# Interface mutations in a nanobody designed against GX894_07260

The target was the nucleoid-associated protein GX894_07260 from Bacillota: MQKALQQLGKMQARMEKVQEELAEKTVTATAGGGAVTVEISGTLEVKKVTLDPETLEDREMLEDLLQAAFNEAIRKAQELSAQEMAKVAGDLKIPGLPGGLF

Starting nanobody, numbered sequentially along the chain: QVQLVESGGGLVQAGGSLRLSCAASGSIDNFITMGWYRQAPGKQRELVAAILRKGGILYADSVKGRFTLSRDNAKNTVYLQMNSLKPEDTAVYYCNVRLKGTYWGQGTQVTVSS

Co-folded model of the target and the binder:
Amino acid sequence: MQKALQQLGKMQARMEKVQEELAEKTVTATAGGGAVTVEISGTLEVKKVTLDPETLEDREMLEDLLQAAFNEAIRKAQELSAQEMAKVAGDLKIPGLPGGLF
Amino acid sequence: QVQLVESGGGLVQAGGSLRLSCAASGSIDNFITMGWYRQAPGKQRELVAAILRKGGILYADSVKGRFTLSRDNAKNTVYLQMNSLKPEDTAVYYCNVRLKGTYWGQGTQVTVSS
Repeated sequence: MQKALQQLGKMQARMEKVQEELAEKTVTATAGGGAVTVEISGTLEVKKVTLDPETLEDREMLEDLLQAAFNEAIRKAQELSAQEMAKVAGDLKIPGLPGGLF
Repeated sequence: QVQLVESGGGLVQAGGSLRLSCAASGSIDNFITMGWYRQAPGKQRELVAAILRKGGILYADSVKGRFTLSRDNAKNTVYLQMNSLKPEDTAVYYCNVRLKGTYWGQGTQVTVSS
């Protein structure tokens, strides 16, 4: 009982540190060969969106490129978060817990 | 007032090549953008390649280095040369021209077998 509570407390502290680190890490996704670029944090905060001015003339194409870039940015950020959370789960080796907590 | 007719699709083995053509029946000299989109079953339509008004060419990251977009002004035709084809390139390919209005071709099937 007492050892399980201590391990849970250590896991919570490590998870808090990982969340703080994820907020400072970013990934970048592009669409249209760099015509749209999205930078997003590991906590899914969009940090920057950059557009090639030549694409502004075709709103419909730009909307498609934006959707592609945001979806890819979200996928990359979620992959980053999963990788960092897996490190915490591996370090603690908590029996009976399926995968990561998040 | 522009009609687009695609040709060149078909079945090809992985690693092979195809050349898609899109012939326009009216002037496309004042295009905003023109190029190719594709849609695979169960997926959203995606831009493959486009020529911008000032001559820049955009490619989807998944096709860059393998596909080449070009045009022949004398024949009023846009081409997509597709090399090193992969099963993931299997889709219906649509020619698109943006002027004042948006014009689409009927689509041509490209199937890449393993």

Every structure and binding outcome below came from computational prediction, and none was measured.

## CDR2 beside target E54

The first candidate carried L52→M in CDR2, where the leucine rested against target E54. Relative to the starting design, the mutation was predicted to reduce binding. No reliable pose emerged, so contacts could not explain the loss, and the starting design remained the parent.

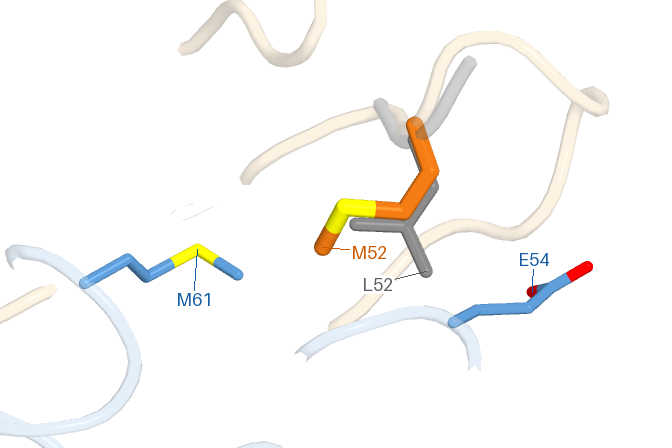
L52→M overlaid on the parent's pose, with the old side chain gray, the new one orange, and target E54 and M61 blue. Throughout, dashed lines are the polar contacts of just the one model drawn; the text follows the consensus of the predictions, so the two can differ.

G56→T added a side chain at a CDR2 glycine that only grazed target E54. The model expected binding to rise, and this candidate became the parent. T56 hydrogen-bonded to E54, while binder L52 gained contact with target M61. The threonine hydroxyl probably gave the carboxylate a partner that glycine could not supply.

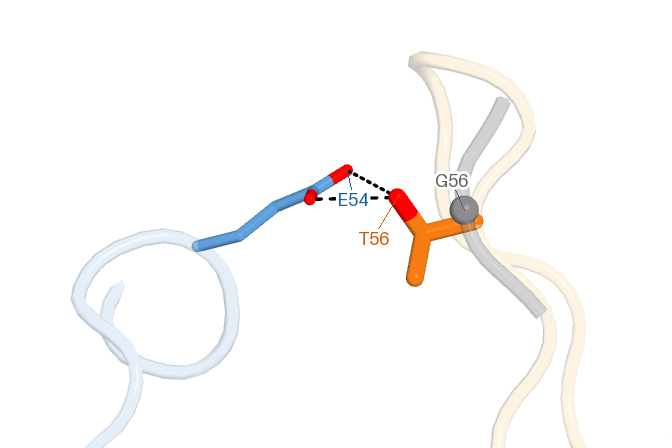
G56→T beside target E54.

## The loops around target E57, D58 and E60

I32→N replaced a CDR1 isoleucine that lay against target E57 and D58. The prediction was that binding would be compromised, and the mutation was dropped. N32 kept only a marginal contact with E57, suggesting that the small amide covered this surface less well.

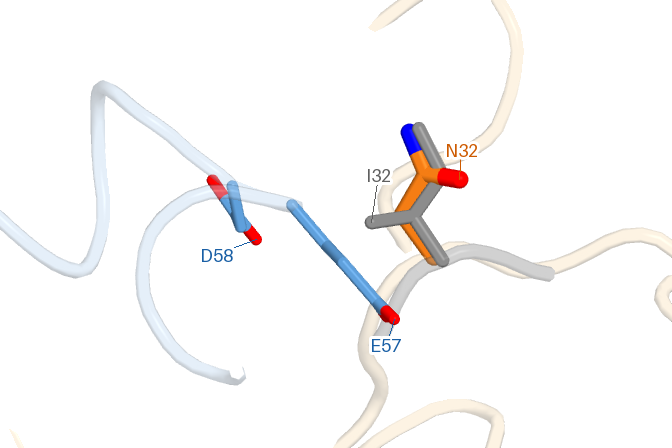
I32→N beside target E57 and D58.

The next candidate combined L52→V, K54→V and T102→W. In the parent, L52 touched target E54 and M61, K54 in CDR2 touched E54, and T102 in CDR3 hydrogen-bonded to target E60. The computed verdict was sharply reduced binding, and the parent stood. No dependable pose was obtained. Removing a positive charge and a hydroxyl beside acidic residues may have hurt, but no single mutation could be blamed.

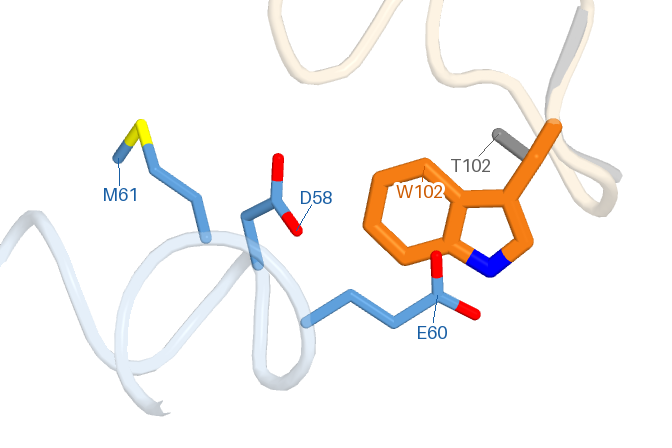
T102→W overlaid on the parent's pose, near target D58, E60 and M61.

I32→Y, T33→R and R53→A were made together. Binder I32 contacted target E57 and D58, its CDR1 neighbor T33 hydrogen-bonded to D58 and touched target M61, and R53 in CDR2 formed a salt bridge with E57. The modelled effect was a large loss of binding, and the candidate was discarded. Its placement was uncertain, although crowding by two larger side chains and removal of the salt bridge were both plausible causes.

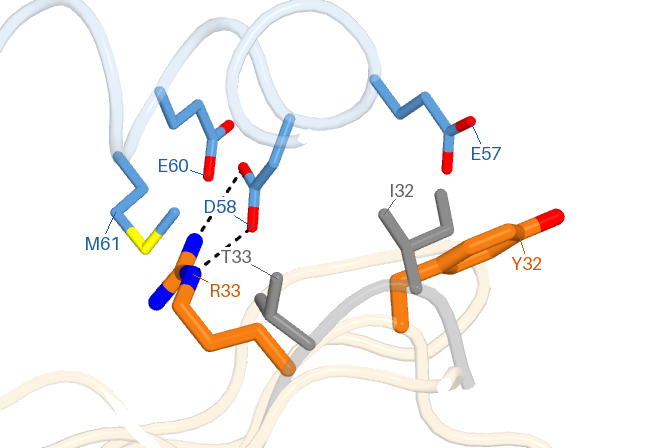
T33→R and I32→Y near target E57, D58, E60 and M61.

## Target M61 and its acidic surroundings

L52→I, L58→A and R98→L spanned two loops. In CDR2, L52 met target E54 and M61, and L58 met target A35 and M61; in CDR3, R98 formed salt bridges with target D58 and E60. The model expected binding to fall steeply, so the parent was kept. The complex could not be placed with confidence, but the combination may have sacrificed both hydrophobic contact and charge pairing.

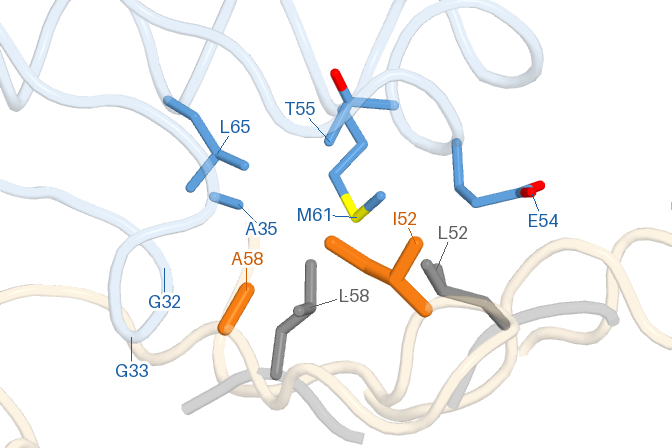
L58→A and L52→I near target A35, E54, T55, M61 and L65.

L58→Y alone put an aromatic ring in place of the leucine touching target A35 and M61. In the prediction, binding was essentially untouched, and the parent stayed. Y58 kept both contacts, reached target T55 and hydrogen-bonded to target D52, while framework Y37 bonded to target D64. These gains may have been offset by losses, since binder L52 left M61, R53 lost its salt bridge to target E57, and K54 left target E54.

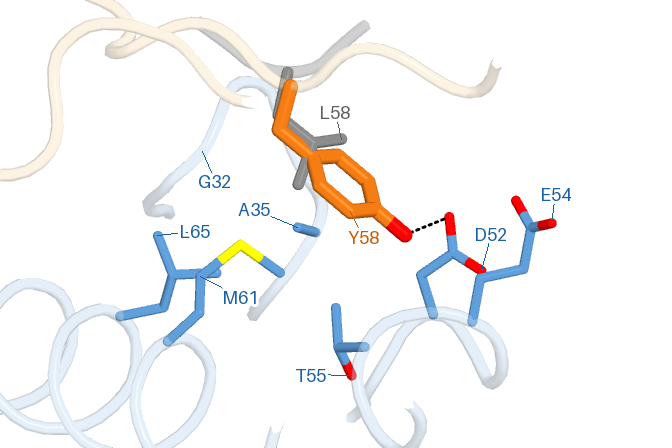
L58→Y among target G32, A35, D52, T55 and M61.

R98→H exchanged the CDR3 arginine that paired with target D58 and E60. The predicted verdict was reduced binding, and the candidate was set aside. H98 hydrogen-bonded to D58 and lay against it, but both salt bridges were gone. Histidine is shorter and mostly neutral, which probably left CDR3 short of positive charge in this parent.

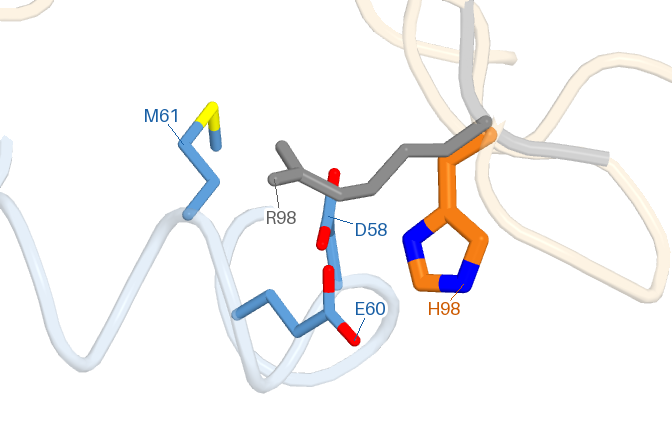
R98→H beside target D58, E60 and M61.

R53→Y replaced the CDR2 arginine that formed a salt bridge with target E57. Its computed effect was to weaken binding, leaving the parent in place. The tyrosine rested on E57, but a neutral ring apparently did not make up for the lost charge pair.

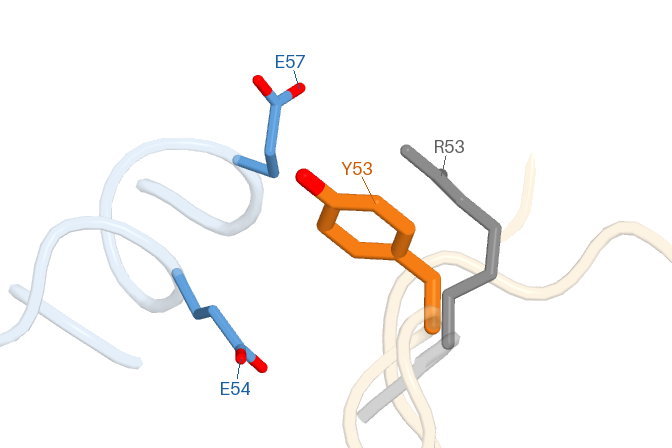
R53→Y beside target E54 and E57.

L58→Y was then paired with T102→R, changing the leucine on target A35 and M61 and the threonine bonded to target E60. The model expected binding to hold, and the parent was retained. Y58 again bonded to target D52, R102 formed salt bridges with target D58 and E60, Y37 bonded to target D64, and T56 settled against target E54. Possibly cancelling these gains, binder L52 left M61, R53 lost its bridge to target E57, and R98 no longer packed against E60.

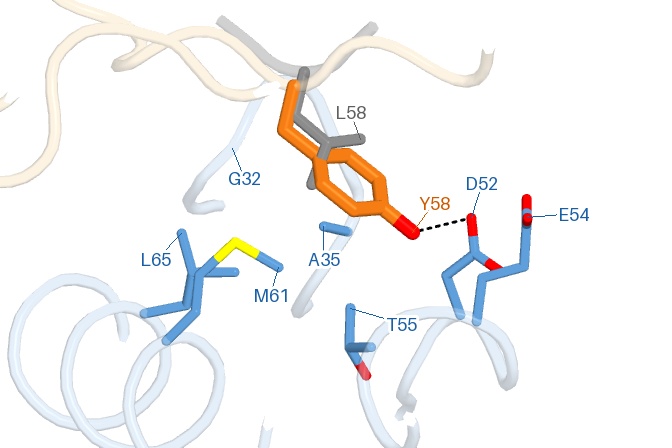
L58→Y in the double mutant, near target A35, D52, T55 and M61.

L52→Y enlarged the CDR2 residue lying against target E54 and M61. Binding was predicted to be about the same, and the mutation was not adopted. Y52 kept only E54, and binder A50 picked up contact with M61. Binder L58 lost M61, K54 lost E54, and R53 lost its bridge to target E57. The contacts did not explain why these losses cost so little.

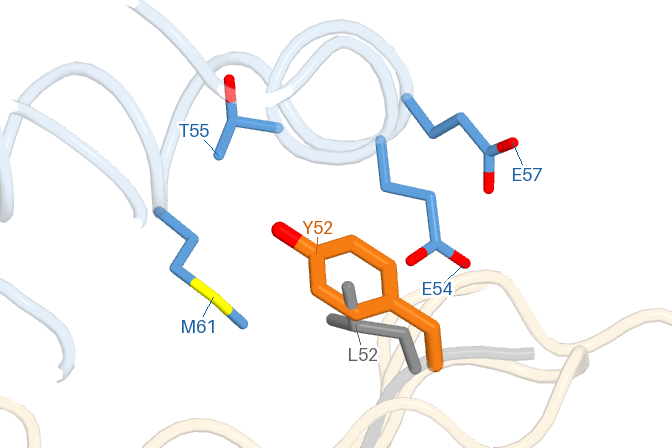
L52→Y near target E54, T55, E57 and M61.

## CDR3 and the helix bearing target E60 and D64

Another candidate combined L52→M, R98→H and T102→R. In the parent, L52 touched target E54 and M61, R98 paired with target D58 and E60, and T102 bonded to E60. The modelled verdict was improved binding, and all three mutations entered the parent.

M52 kept both of the leucine's contacts, and H98 bonded to D58 while touching E60. R102 formed salt bridges with E60 and target D64, and binder Y37 also bonded to D64, although K54 drew away from E54. L52→M and R98→H had each been unfavorable alone, so context evidently mattered. R102 may have supplied the charge removed at position 98, but its contribution was not isolated.

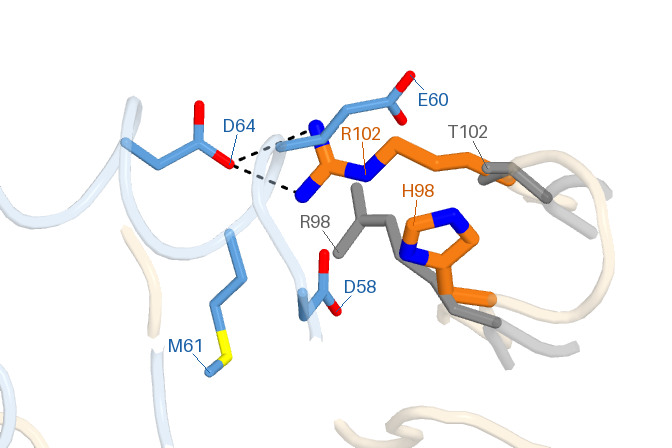
R98→H and T102→R facing target D58, E60, M61 and D64.

## The patch at target A35 and the neighboring acidic stretch

I32→K and L58→Y altered the isoleucine on target E57 and D58 and the leucine on target A35 and M61. Together they were predicted to improve binding, and both were carried forward. K32 lay against D58 without a salt bridge. Y58 spread across target G32, A35, D52, T55 and M61 and hydrogen-bonded to D52. Unlike in the earlier Y58 candidates, no contacts were lost elsewhere, which may have let the ring contribute. Lysine's charge near an acidic surface could equally have helped.

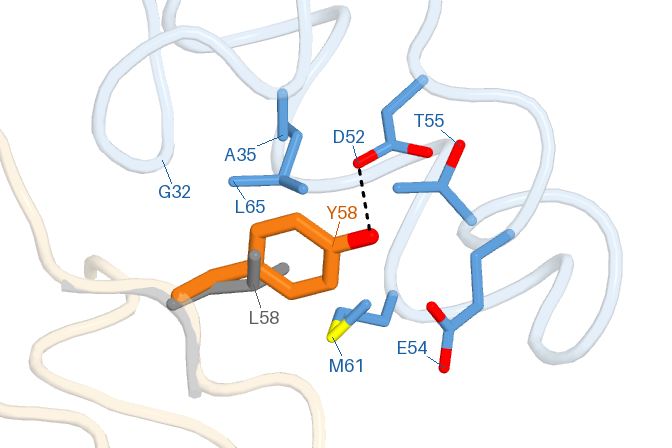
L58→Y surrounded by target G32, A35, D52, T55 and M61.

K32→H, Y58→N and R102→W changed the lysine on target D58, the tyrosine spanning the target A35 patch, and the arginine paired with target E60 and D64. The model expected binding to drop markedly, and the parent was unchanged. Without a trustworthy pose the cause remained uncertain, though the candidate had given up two positive charges and a broadly contacting ring.

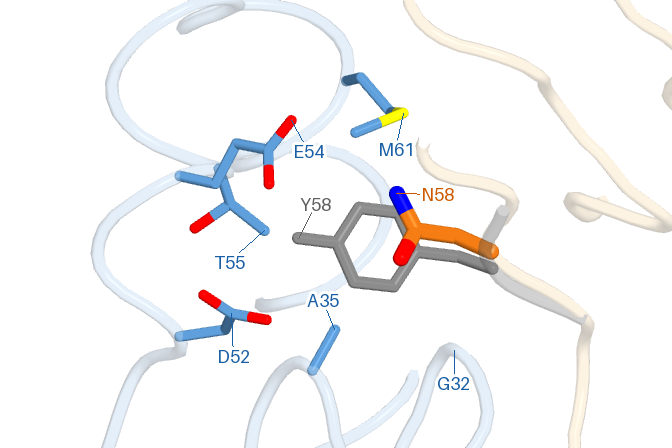
Y58→N overlaid on the parent's pose, near target A35, D52, T55 and M61.

R102→S singled out the CDR3 arginine that bridged target E60 and D64. According to the model, binding would be compromised, so arginine stayed. S102 made only glancing contact with E60, and a new contact between binder H98 and target M61 did not compensate. Serine probably lacked both the reach and the charge to engage the two carboxylates.

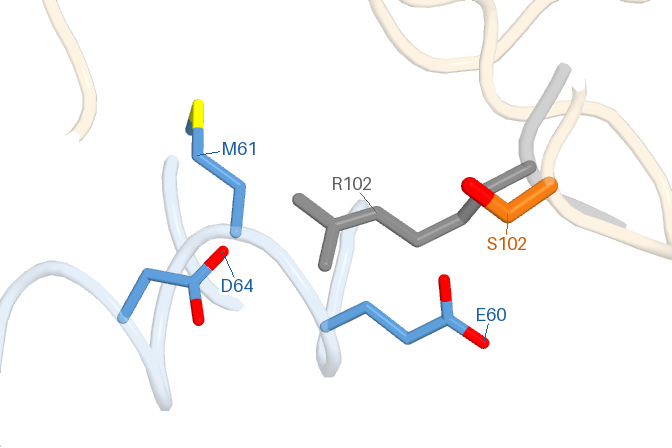
R102→S near target E60, M61 and D64.

K32→A, T33→N and K54→H came as a group. Binder K32 and T33 both lay on target D58, with T33 also bonding to it and touching target M61, whereas K54 only brushed target E54. The computed verdict was greatly reduced binding, and none was kept.

A32 had no stable contact, N33 and H54 scarcely reached the target, and binder H98 left target E60. Salt bridges appeared from R53 to target E57 and from R102 to D58, but did not rescue the candidate. Loss of the CDR1 hold on D58 was a likely cause, although the mutations were not separated.

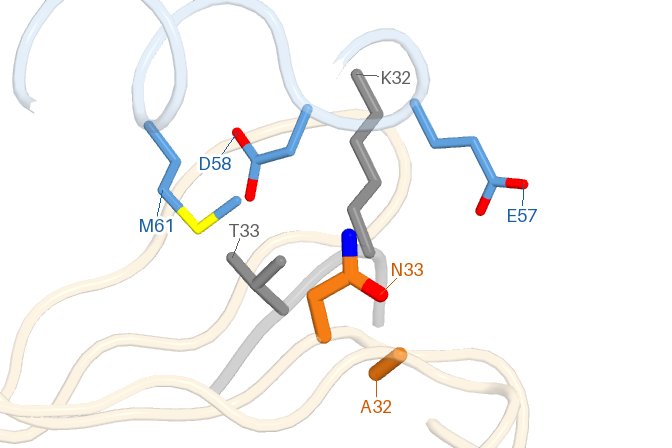
T33→N and K32→A near target E57, D58 and M61.

K32→R and Y58→L replaced the lysine on target D58 and the tyrosine bonded to target D52. Their predicted effect was weaker binding, and the parent stood. R32 still rested on D58, and framework Q44 gained a hydrogen bond to target N71. Binder L58, however, reached only target A35 and M61. The smaller footprint and missing D52 bond offered the simplest explanation, though an effect of R32 could not be excluded.

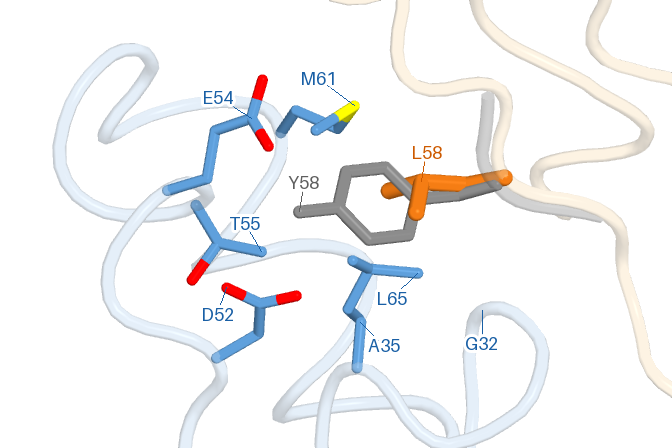
Y58→L among target G32, A35, D52, T55 and M61.

T56→R and H98→R placed arginines at the threonine bonded to target E54 and at the histidine that bonded to target D58 and touched E60. The model expected binding to fall substantially, and the candidate was rejected. R56 formed a salt bridge with target D52, and R98 formed one with E60. However, both original hydrogen bonds disappeared, and binder K32 lost contact with D58. With R102 already present, extra charge may have been worth less than the fit of the shorter side chains.

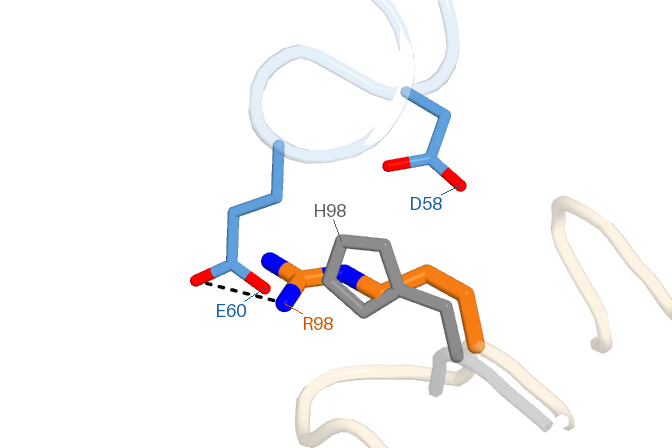
H98→R beside target D58 and E60.

## The interface as a whole

The best design carried I32→K, L52→M, G56→T, L58→Y, R98→H and T102→R. It was predicted to bind far better than the starting nanobody, with moderate confidence in the modelled interface.

Its sequence was: QVQLVESGGGLVQAGGSLRLSCAASGSIDNFKTMGWYRQAPGKQRELVAAIMRKGTIYYADSVKGRFTLSRDNAKNTVYLQMNSLKPEDTAVYYCNVHLKGRYWGQGTQVTVSS

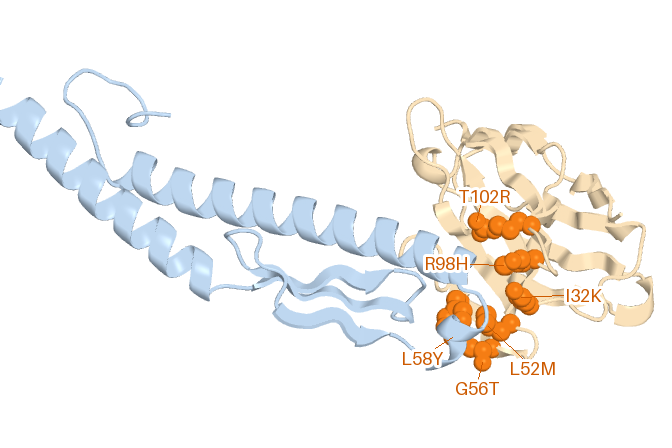
The final complex, with the target pale blue, the binder pale orange, and side chains that differ from the start as orange spheres.

The predictions favored a binder that covered target M61 while supplying partners for the surrounding carboxylates. Binder T33, L47, M52 and Y58 provided the cover, with tyrosine also bonding to target D52. A small hydrogen-bonding threonine at binder position 56 suited target E54. Target D58 was best served by a long side chain at 32 and hydrogen bonds from T33 and H98, provided that arginine at 102 paired with target E60 and D64. Unmutated binder residues Y37, Q44, Y59 and D61 added hydrogen bonds to target D64, Q67, the G33 backbone and T30, respectively.

The predictions disfavored a short polar residue at binder position 32, tyrosine in place of R53, and the absence of arginine from both 98 and 102. Combinations that replaced T33, put tryptophan at 102, or added arginines at both 56 and 98 fared much worse. On this acidic surface, they favored well-placed positive charge that preserved the neighboring packing and hydrogen bonds.